Biochemist: The target is the SHOCT domain-containing protein from Aetokthonos hydrillicola.

Target sequence: MLFGLIACGTLFGAIAYFRHFHKEKMRVQKRYKEIMDGSPASDCELMELIGSGQLSNDQIEEIFKLVSEDVGGLSL

Starting minibinder sequence: PSRLGRLARLLRPMAKRILRRKRAAGKADPRLVAELRRSDRRLKAAADAADDNNPDEMAEVDRLIQEFYDILMQILNN

The predicted pose of the binder on its target:
């Protein structure tokens, strides 16, 4: 009886965490797709997406290509 | 491990674009730009010297990437 209650509490905690993580990932992925389809994004928004940790290697590479094409060979 | 490489490759072009736009708007704080340049030099040196199999050296690279990102965010918010 008591072990069933503890297992249920742990399961609900894991489900809540997974839903939050999944929701955040879906939001970031949706925004990435919109930007690749031509939606404008500020430098601040791009930096936040980059820092989110939710983008794949290929997605970061595509952002790299967009930004590098824009700046060319500029120096800091 | 691959996250560090991805961030380092992207952050420098982002910094170039952000600085271009901030300078054009007259909002490039010279103290923050100098900090960013110092951080870029340290990051480049640390990344060039780091052994992929040495966790202490890779942790230092990660710390310097976080520092570079933080300075860039300060420039953006200026």
């Amino acid at each position: 009886m008591l072990f069933g209650l503890i297992a249920c509490g742990t399961l609900f905690g894991a489900i809540a965490y997974f839903r939050h993580f999944h929701k955040e990932k879906m939001r970031v992925q949706k925004r990435y797709k919109e930007i690749m389809d031509g939606s404008p994004a500020s430098d601040c928004e791009l930096m936040e997406l980059i820092g989110s940790g939710q983008l794949s290697n290929d997605q970061i590479e595509e952002i790299f290509k967009l930004v590098s094409e824009d700046v060319g060979g500029l120096s800091l | 491990p691959s996250r560090l490489g991805r961030l380092a490759r992207l952050l420098r072009p982002m910094a170039k674009r952000i600085l271009r736009r901030k300078r054009a708007a007259g909002k490039a704080d010279p103290r923050l730009v100098a900090e960013l340049r110092r951080s870029d030099r340290r990051l480049k040196a640390a990344a060039d010297a780091a052994d992929d199999n040495n966790p202490d050296e890779m942790a230092e690279v990660d710390r310097l990437i976080q520092e570079f990102y933080d300075i860039l965010m300060q420039i953006l918010n200026n």

Structural biologist: Every structure and binding outcome here is a prediction from a modelled interface, not a measurement.

Biochemist: How would mutating the binder's Leu11 to Val and Leu19 to Arg change its engagement with the target?

Structural biologist: It is predicted to weaken engagement greatly, so the starting design remains the incumbent. In its first helix, Leu11 rests against the target's Met47 and Leu19 against the target's Leu76. The mutant cannot be placed reliably, but shortening one hydrophobic side chain and charging the other could spoil either contact.

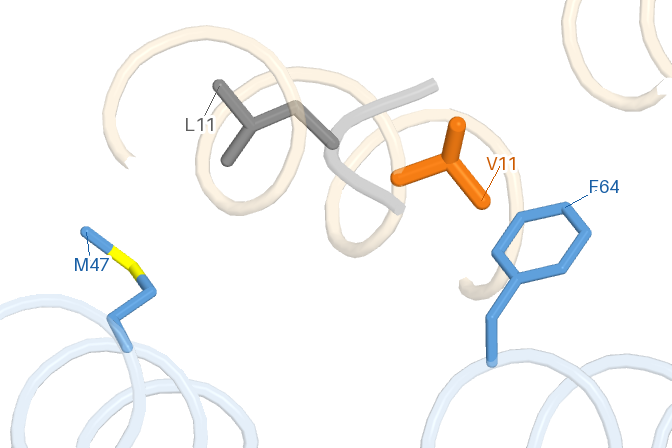
Leu11 to Val near the target's Met47 and Phe64, with the old side chain gray, the new one orange and target residues blue. Here and below, any dashes link polar atoms that lie close in one sampled model; the discussion ignores those that don't recur across predictions.

Biochemist: Suppose Pro13 to Lys and Asp40 to Tyr were introduced. What would happen to binding?

Structural biologist: It is expected to weaken. Pro13 lies on the target's Phe64 and Val67, and Asp40, in the second helix, meets the target's Leu76. The new arrangement is uncertain. Lysine may suit that nonpolar patch poorly, or tyrosine may be too bulky.

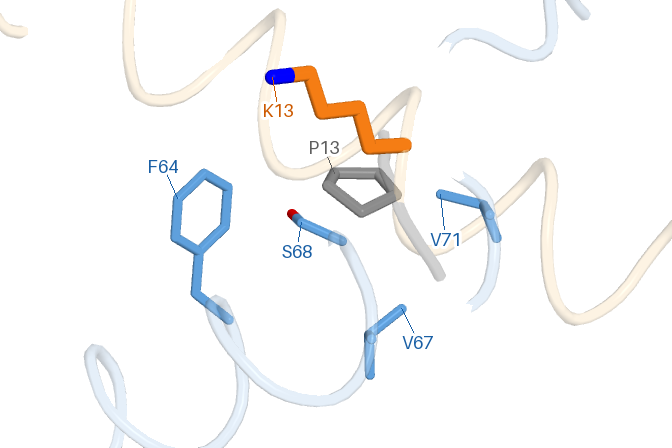
Pro13 to Lys, overlaid on the earlier pose, with the target's Phe64, Val67 and Val71.

Biochemist: With Ala15 to Leu and Arg23 to Tyr, would this become a poorer binder?

Structural biologist: Yes, a far poorer one in the prediction, with no dependable binding geometry. Ala15 only grazes the target's Leu76, while Arg23 hydrogen-bonds to that residue's backbone. Crowding at 15 and loss of that bond are both plausible causes.

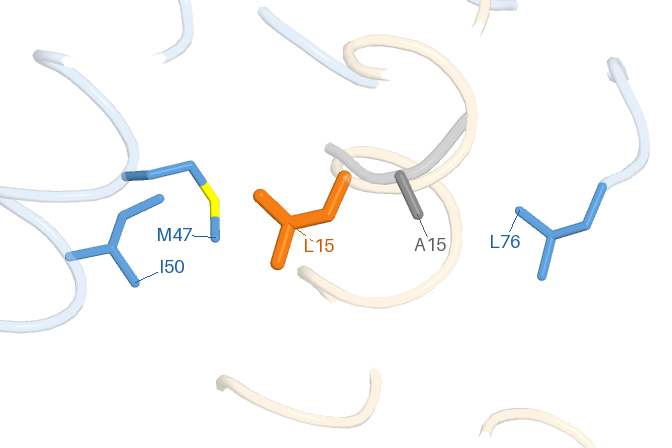
Ala15 to Leu, overlaid on the earlier pose, with the target's Met47, Ile50 and Leu76.

Biochemist: How would Leu11 to Met and Arg12 to Lys affect engagement?

Structural biologist: Predicted engagement is about unchanged, and the incumbent stays. Methionine only brushes the target's Met47, and lysine gives up arginine's faint contact with the target's Leu76. Nearby, the binder's Leu7 shifts from the target's Ile50 to Ile60, and Arg9 loses its salt bridge to the target's Glu61. Both mutations preserve side-chain character, which may explain the tolerance.

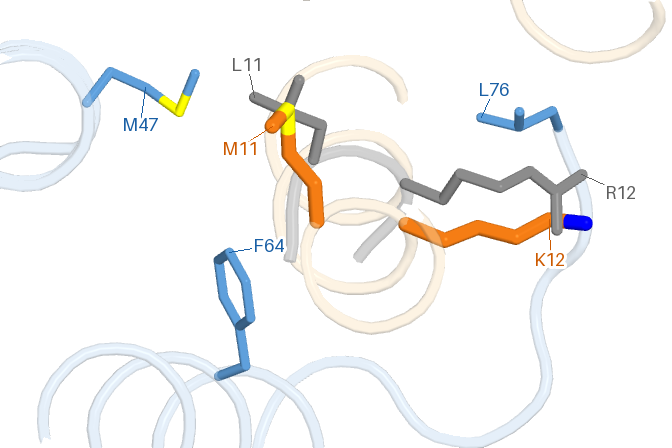
Leu11 to Met and Arg12 to Lys, with the target's Met47, Phe64 and Leu76.

Biochemist: What would happen to binding with Lys16 to Trp alone?

Structural biologist: The model has it weakening. Lys16 runs along the target's Val71 and its tail, Leu74 to Leu76, hydrogen-bonding to the Leu74 backbone. Tryptophan yields no trustworthy pose; I infer that a rigid ring cannot replace a long, flexible chain with a charged tip.

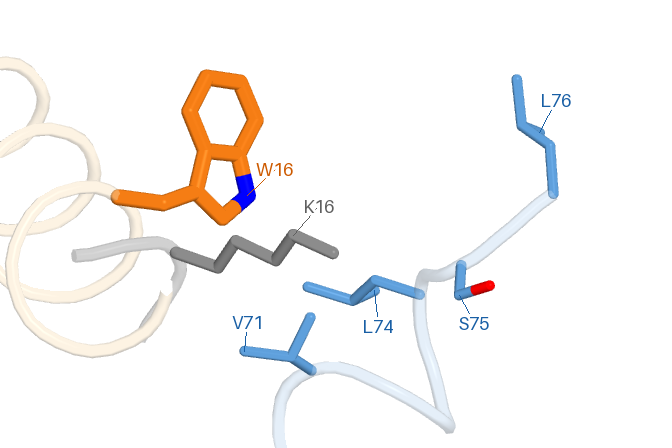
Lys16 to Trp, with the target's Val71, Leu74, Ser75 and Leu76.

Biochemist: Suppose Ser2 to Ala and Arg17 to Tyr were present. Would the binder be poorer?

Structural biologist: Yes, it is predicted to be much poorer, and its placement is unresolved. Ser2, in the opening loop, hardly reaches the target's Asn57. Arg17 forms salt bridges with the target's Asp43 and Asp70 and lies against Val67 and Val71. Losing that charge is the likelier cause, though this design doesn't isolate it.

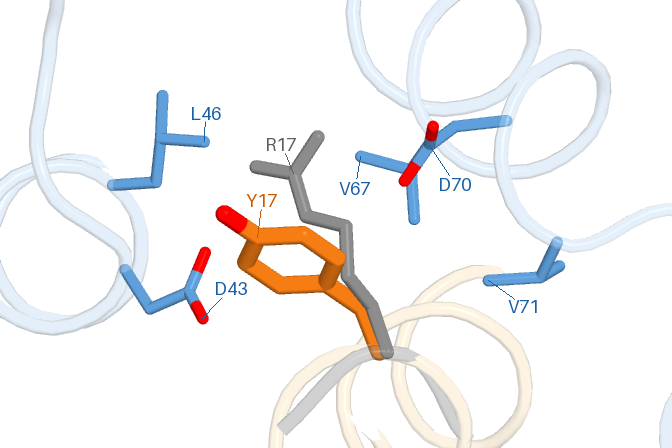
Arg17 to Tyr, overlaid on the earlier pose, with the target's Asp43, Val67, Asp70 and Val71.

Biochemist: How would Lys16 to Gln, with the binder's own Leu76 to Met, change engagement?

Structural biologist: It weakens the modelled engagement. Methionine, in the third helix, keeps leucine's contacts with the target's Asp43, Cys44 and Met47. Glutamine still touches the target's Leu76 and hydrogen-bonds to the Ser75 backbone, but leaves Val71 and Leu74; the binder's Arg20 also slips off Leu74. Taken with the tryptophan result, this suggests that lysine's reach and charge suit position 16.

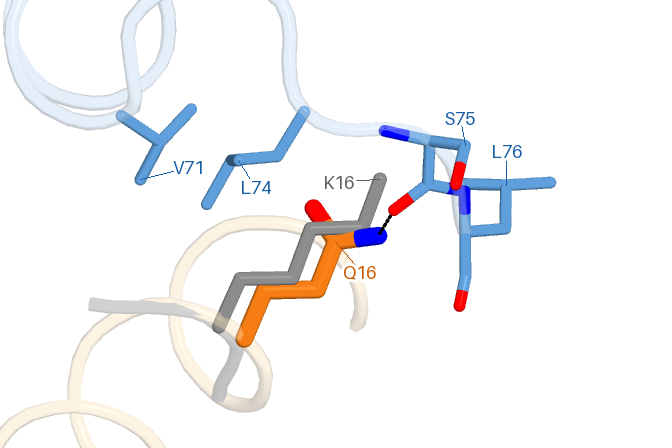
Lys16 to Gln, with the target's Val71, Leu74, Ser75 and Leu76.

Biochemist: Suppose Arg17 to Asn and Tyr69 to Arg were introduced. What becomes of binding?

Structural biologist: Predicted binding falls sharply, leaving no credible pose. Asparagine is too short and neutral to reproduce Arg17's salt bridges. Tyr69, in the third helix, covers the target's Met47 and Gly51 and hydrogen-bonds to the Met47 backbone, a fit arginine may not match. Either mutation could be responsible.

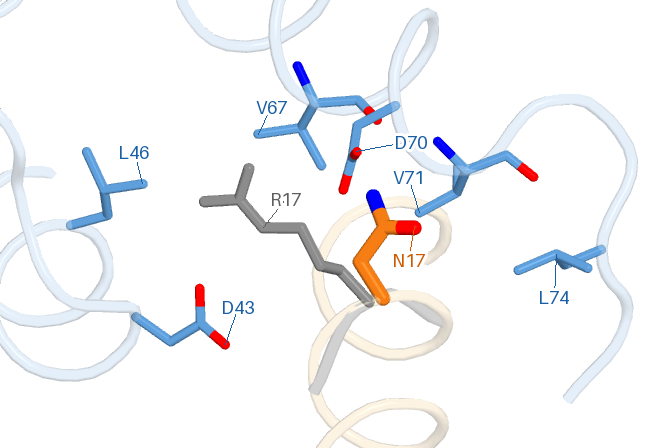
Arg17 to Asn, overlaid on the earlier pose, with the target's Asp43, Val67, Asp70 and Val71.

Biochemist: Would Ile18 to Thr and Tyr69 to Phe make a poorer binder?

Structural biologist: Yes, a poorer one is predicted, with its position in doubt. Ile18 sits against the target's Asp43 and Met47, and threonine offers less nonpolar surface. Phenylalanine keeps Tyr69's ring but lacks its hydrogen-bonding hydroxyl. Both could loosen the hold around Met47.

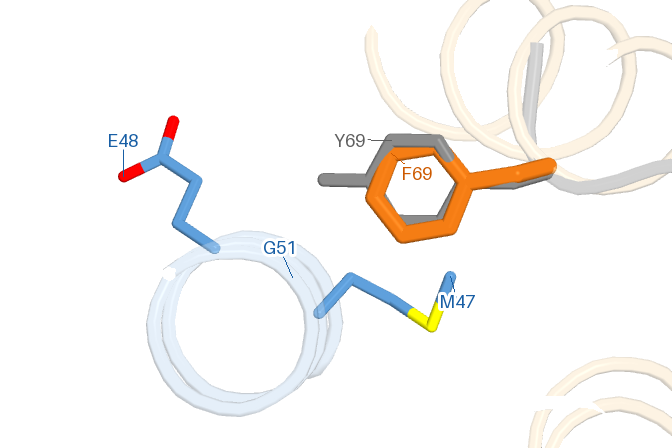
Tyr69 to Phe, with the target's Met47, Glu48 and Gly51.

Biochemist: How would Ala15 to Val, by itself, change engagement?

Structural biologist: It greatly weakens predicted engagement, and the complex can't be modelled with confidence. Alanine's slight contact with the target's Leu76 hardly explains that. Perhaps there is no room for anything larger, which would fit the leucine design too.

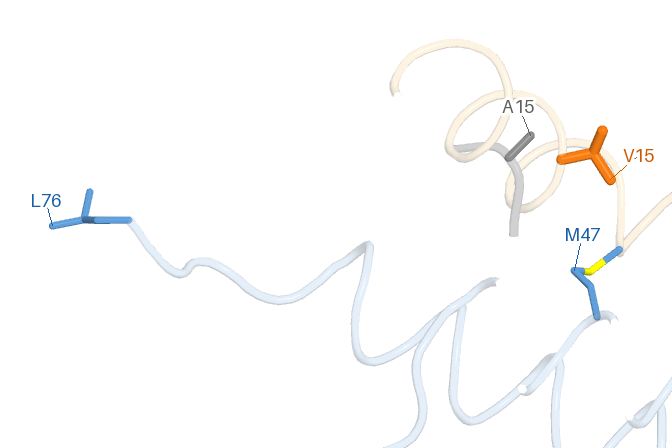
Ala15 to Val, with the target's Met47 and Leu76.

Biochemist: What would Pro1 to Asn and the binder's Glu57 to Asp do to binding?

Structural biologist: It is expected to improve, and this design becomes the incumbent. Neither position, at the chain's start or in the third helix, holds the target before or after. The binder's Leu7 moves from the target's Ile50 to Ile60, but that also happened earlier without benefit, so the contacts don't explain the gain.

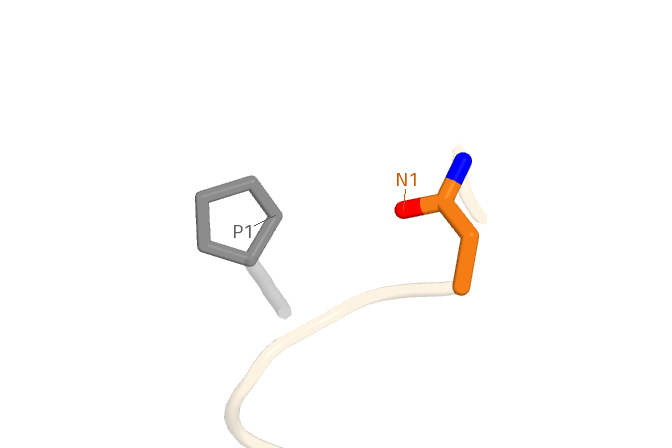
Pro1 to Asn, with the old binder overlaid on the new pose and no target residue close enough to draw.

Biochemist: Suppose Ala15 to Gln were added. Would the binder be poorer?

Structural biologist: Yes, far poorer by the prediction. Glutamine loses alanine's light touch on the target's Leu76, and the binder's Leu7, Arg17 and Arg20 come away from the target's Ile60, Val71 and Leu74, respectively. Polar and nonpolar replacements fare alike, so size is probably the problem.

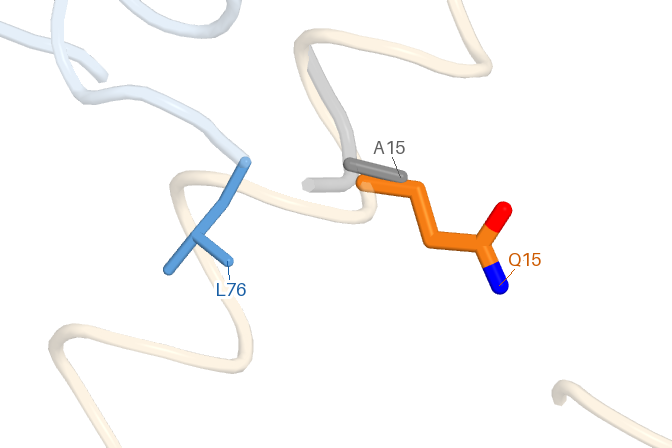
Ala15 to Gln, with the target's Leu76.

Biochemist: How would Met14 to Phe alter engagement?

Structural biologist: Modelled engagement weakens greatly. Phenylalanine touches the same target residues as methionine: Asp43, Leu46, Met47, Ile50 and Val67. Elsewhere, though some contacts form, Arg3 loses its hydrogen bond to the target's Leu55 backbone and Leu7 leaves the target's Ile60. A rigid ring may disturb the helix's seating where flexible methionine adapts.

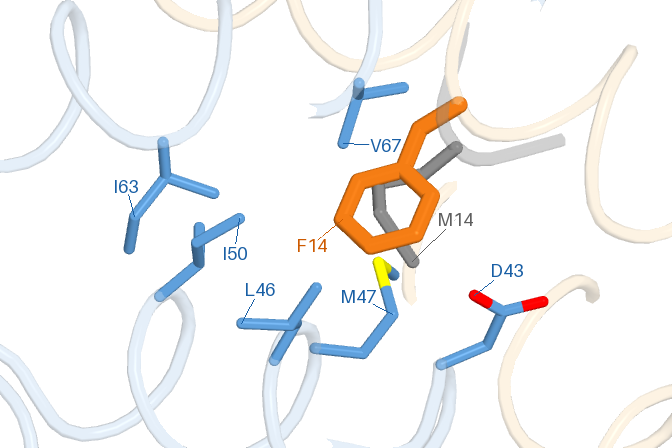
Met14 to Phe, with the target's Asp43, Leu46, Met47, Ile50 and Val67.

Biochemist: Suppose Leu19 to Met and Arg20 to Ile were introduced. What happens to binding?

Structural biologist: It is expected to weaken markedly. Leu19 meets the target's Leu76, while Arg20 lies on the target's Leu74 and holds Asp70 through a salt bridge and a backbone hydrogen bond. Neither replacement keeps a lasting contact. Isoleucine cannot supply those polar interactions, but the loss at 19 may matter too.

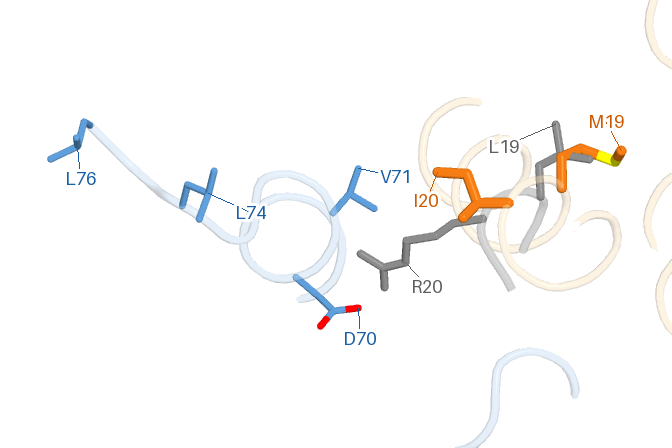
Arg20 to Ile and Leu19 to Met, with the target's Asp70, Val71, Leu74 and Leu76.

Biochemist: With Phe68 to His, would it be a poorer binder?

Structural biologist: No, it is predicted to be a better one, and it becomes the incumbent. Neither side chain at this third-helix position engages the target. Arg17 gains contact with the target's Val67 while Leu10 leaves the target's Ile60, an exchange that gives no clear explanation. The effect may be indirect.

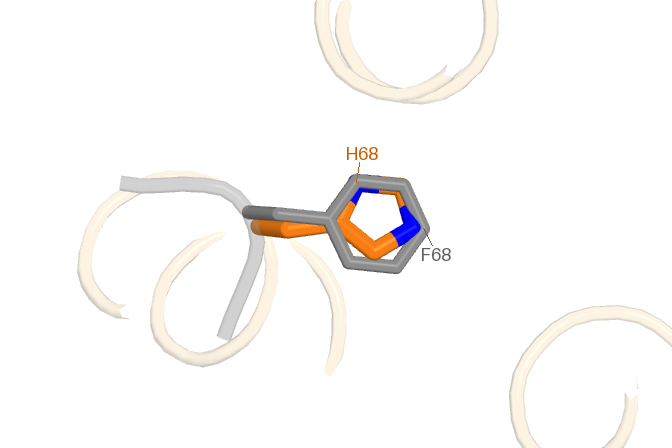
Phe68 to His, with no target residue close enough to draw.

Biochemist: How would Arg6 to Gln and Arg21 to Ala change engagement?

Structural biologist: They greatly weaken predicted engagement, and no reliable pose emerges. In the incumbent, Arg6 touches the target's Asn57 and pairs with Glu61, while Arg21 pairs with the target's Asp43. Removing positive charge at both ends of the binding helix probably costs attraction to this acidic surface, though their shares are unknown.

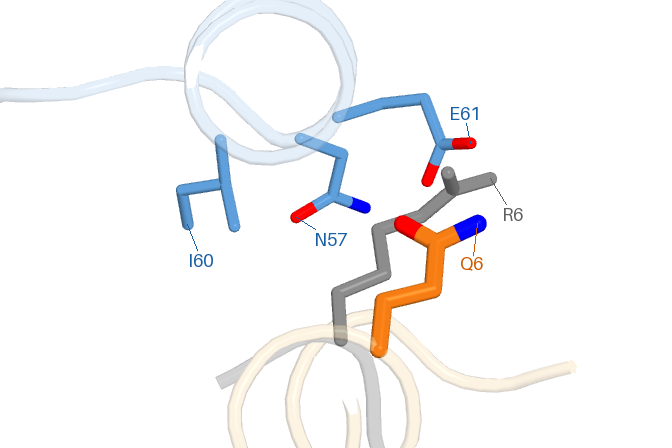
Arg6 to Gln, overlaid on the earlier pose, with the target's Asn57, Ile60 and Glu61.

Biochemist: What would happen to binding with Pro13 to Ala and Arg37 to Lys?

Structural biologist: The prediction improves, making this the incumbent. Alanine keeps proline's contacts with the target's Phe64 and Val67. In the second helix, Lys37 rests against the target's Leu76, where arginine hydrogen-bonded to its backbone. Arg3, Leu10 and Met14 gain contacts with the target's Asn57, Ile60 and Asp43, respectively. Alanine may regularize the helix while staying small and nonpolar, unlike lysine at 13, but neither mutation can be credited alone.

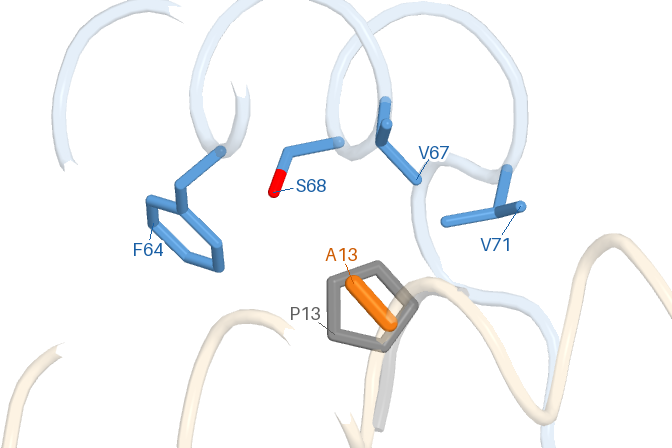
Pro13 to Ala, with the target's Phe64, Val67 and Val71.

Biochemist: Which design is best overall?

Structural biologist: That one, carrying Pro1 to Asn, Pro13 to Ala, Arg37 to Lys, Glu57 to Asp and Phe68 to His. Its interface is confidently modelled, and its predicted binding is far better than the starting design's.

Final sequence: NSRLGRLARLLRAMAKRILRRKRAAGKADPRLVAELKRSDRRLKAAADAADDNNPDDMAEVDRLIQEHYDILMQILNN

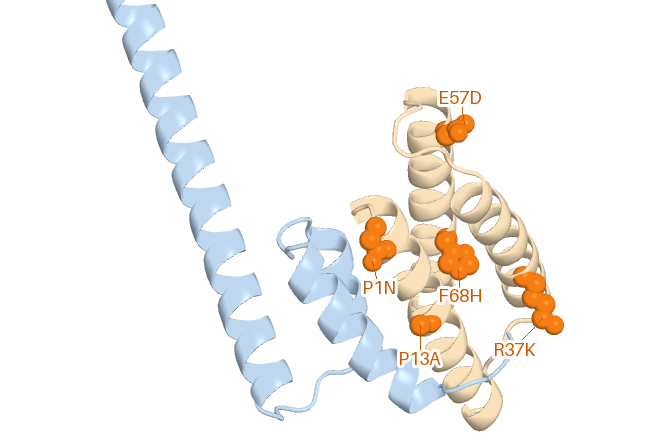
The final complex, with the target pale blue, the binder pale orange and side chains that differ from the start as orange spheres.

Biochemist: So what does this target want from a binder?

Structural biologist: The predictions favor a helix with a nonpolar center and basic flanks. The binder's Leu10, Ala13 and flexible Met14 cover the hydrophobic surface around the target's Ile50, Phe64 and Val67. Its Leu11, Ile18, Tyr69, Leu72, Met73 and Leu76 surround the target's Met47. Arginines at 17, 20 and 21 meet the target's Asp43 and Asp70, and those at 6 and 9 meet Asp58 and Glu61. The target's tail is held by the binder's long, charged Lys16, along with Leu19, Lys37 and Asp40.

The clearest things to avoid are enlarging Ala15, putting phenylalanine at 14 and putting tryptophan at 16. Paired mutations also argue, less directly, against removing the interface arginines at 6, 17, 20 and 21 or weakening the contacts around Met47. Positions away from the interface, such as 68, can improve predicted binding too, even when the contacts don't show why.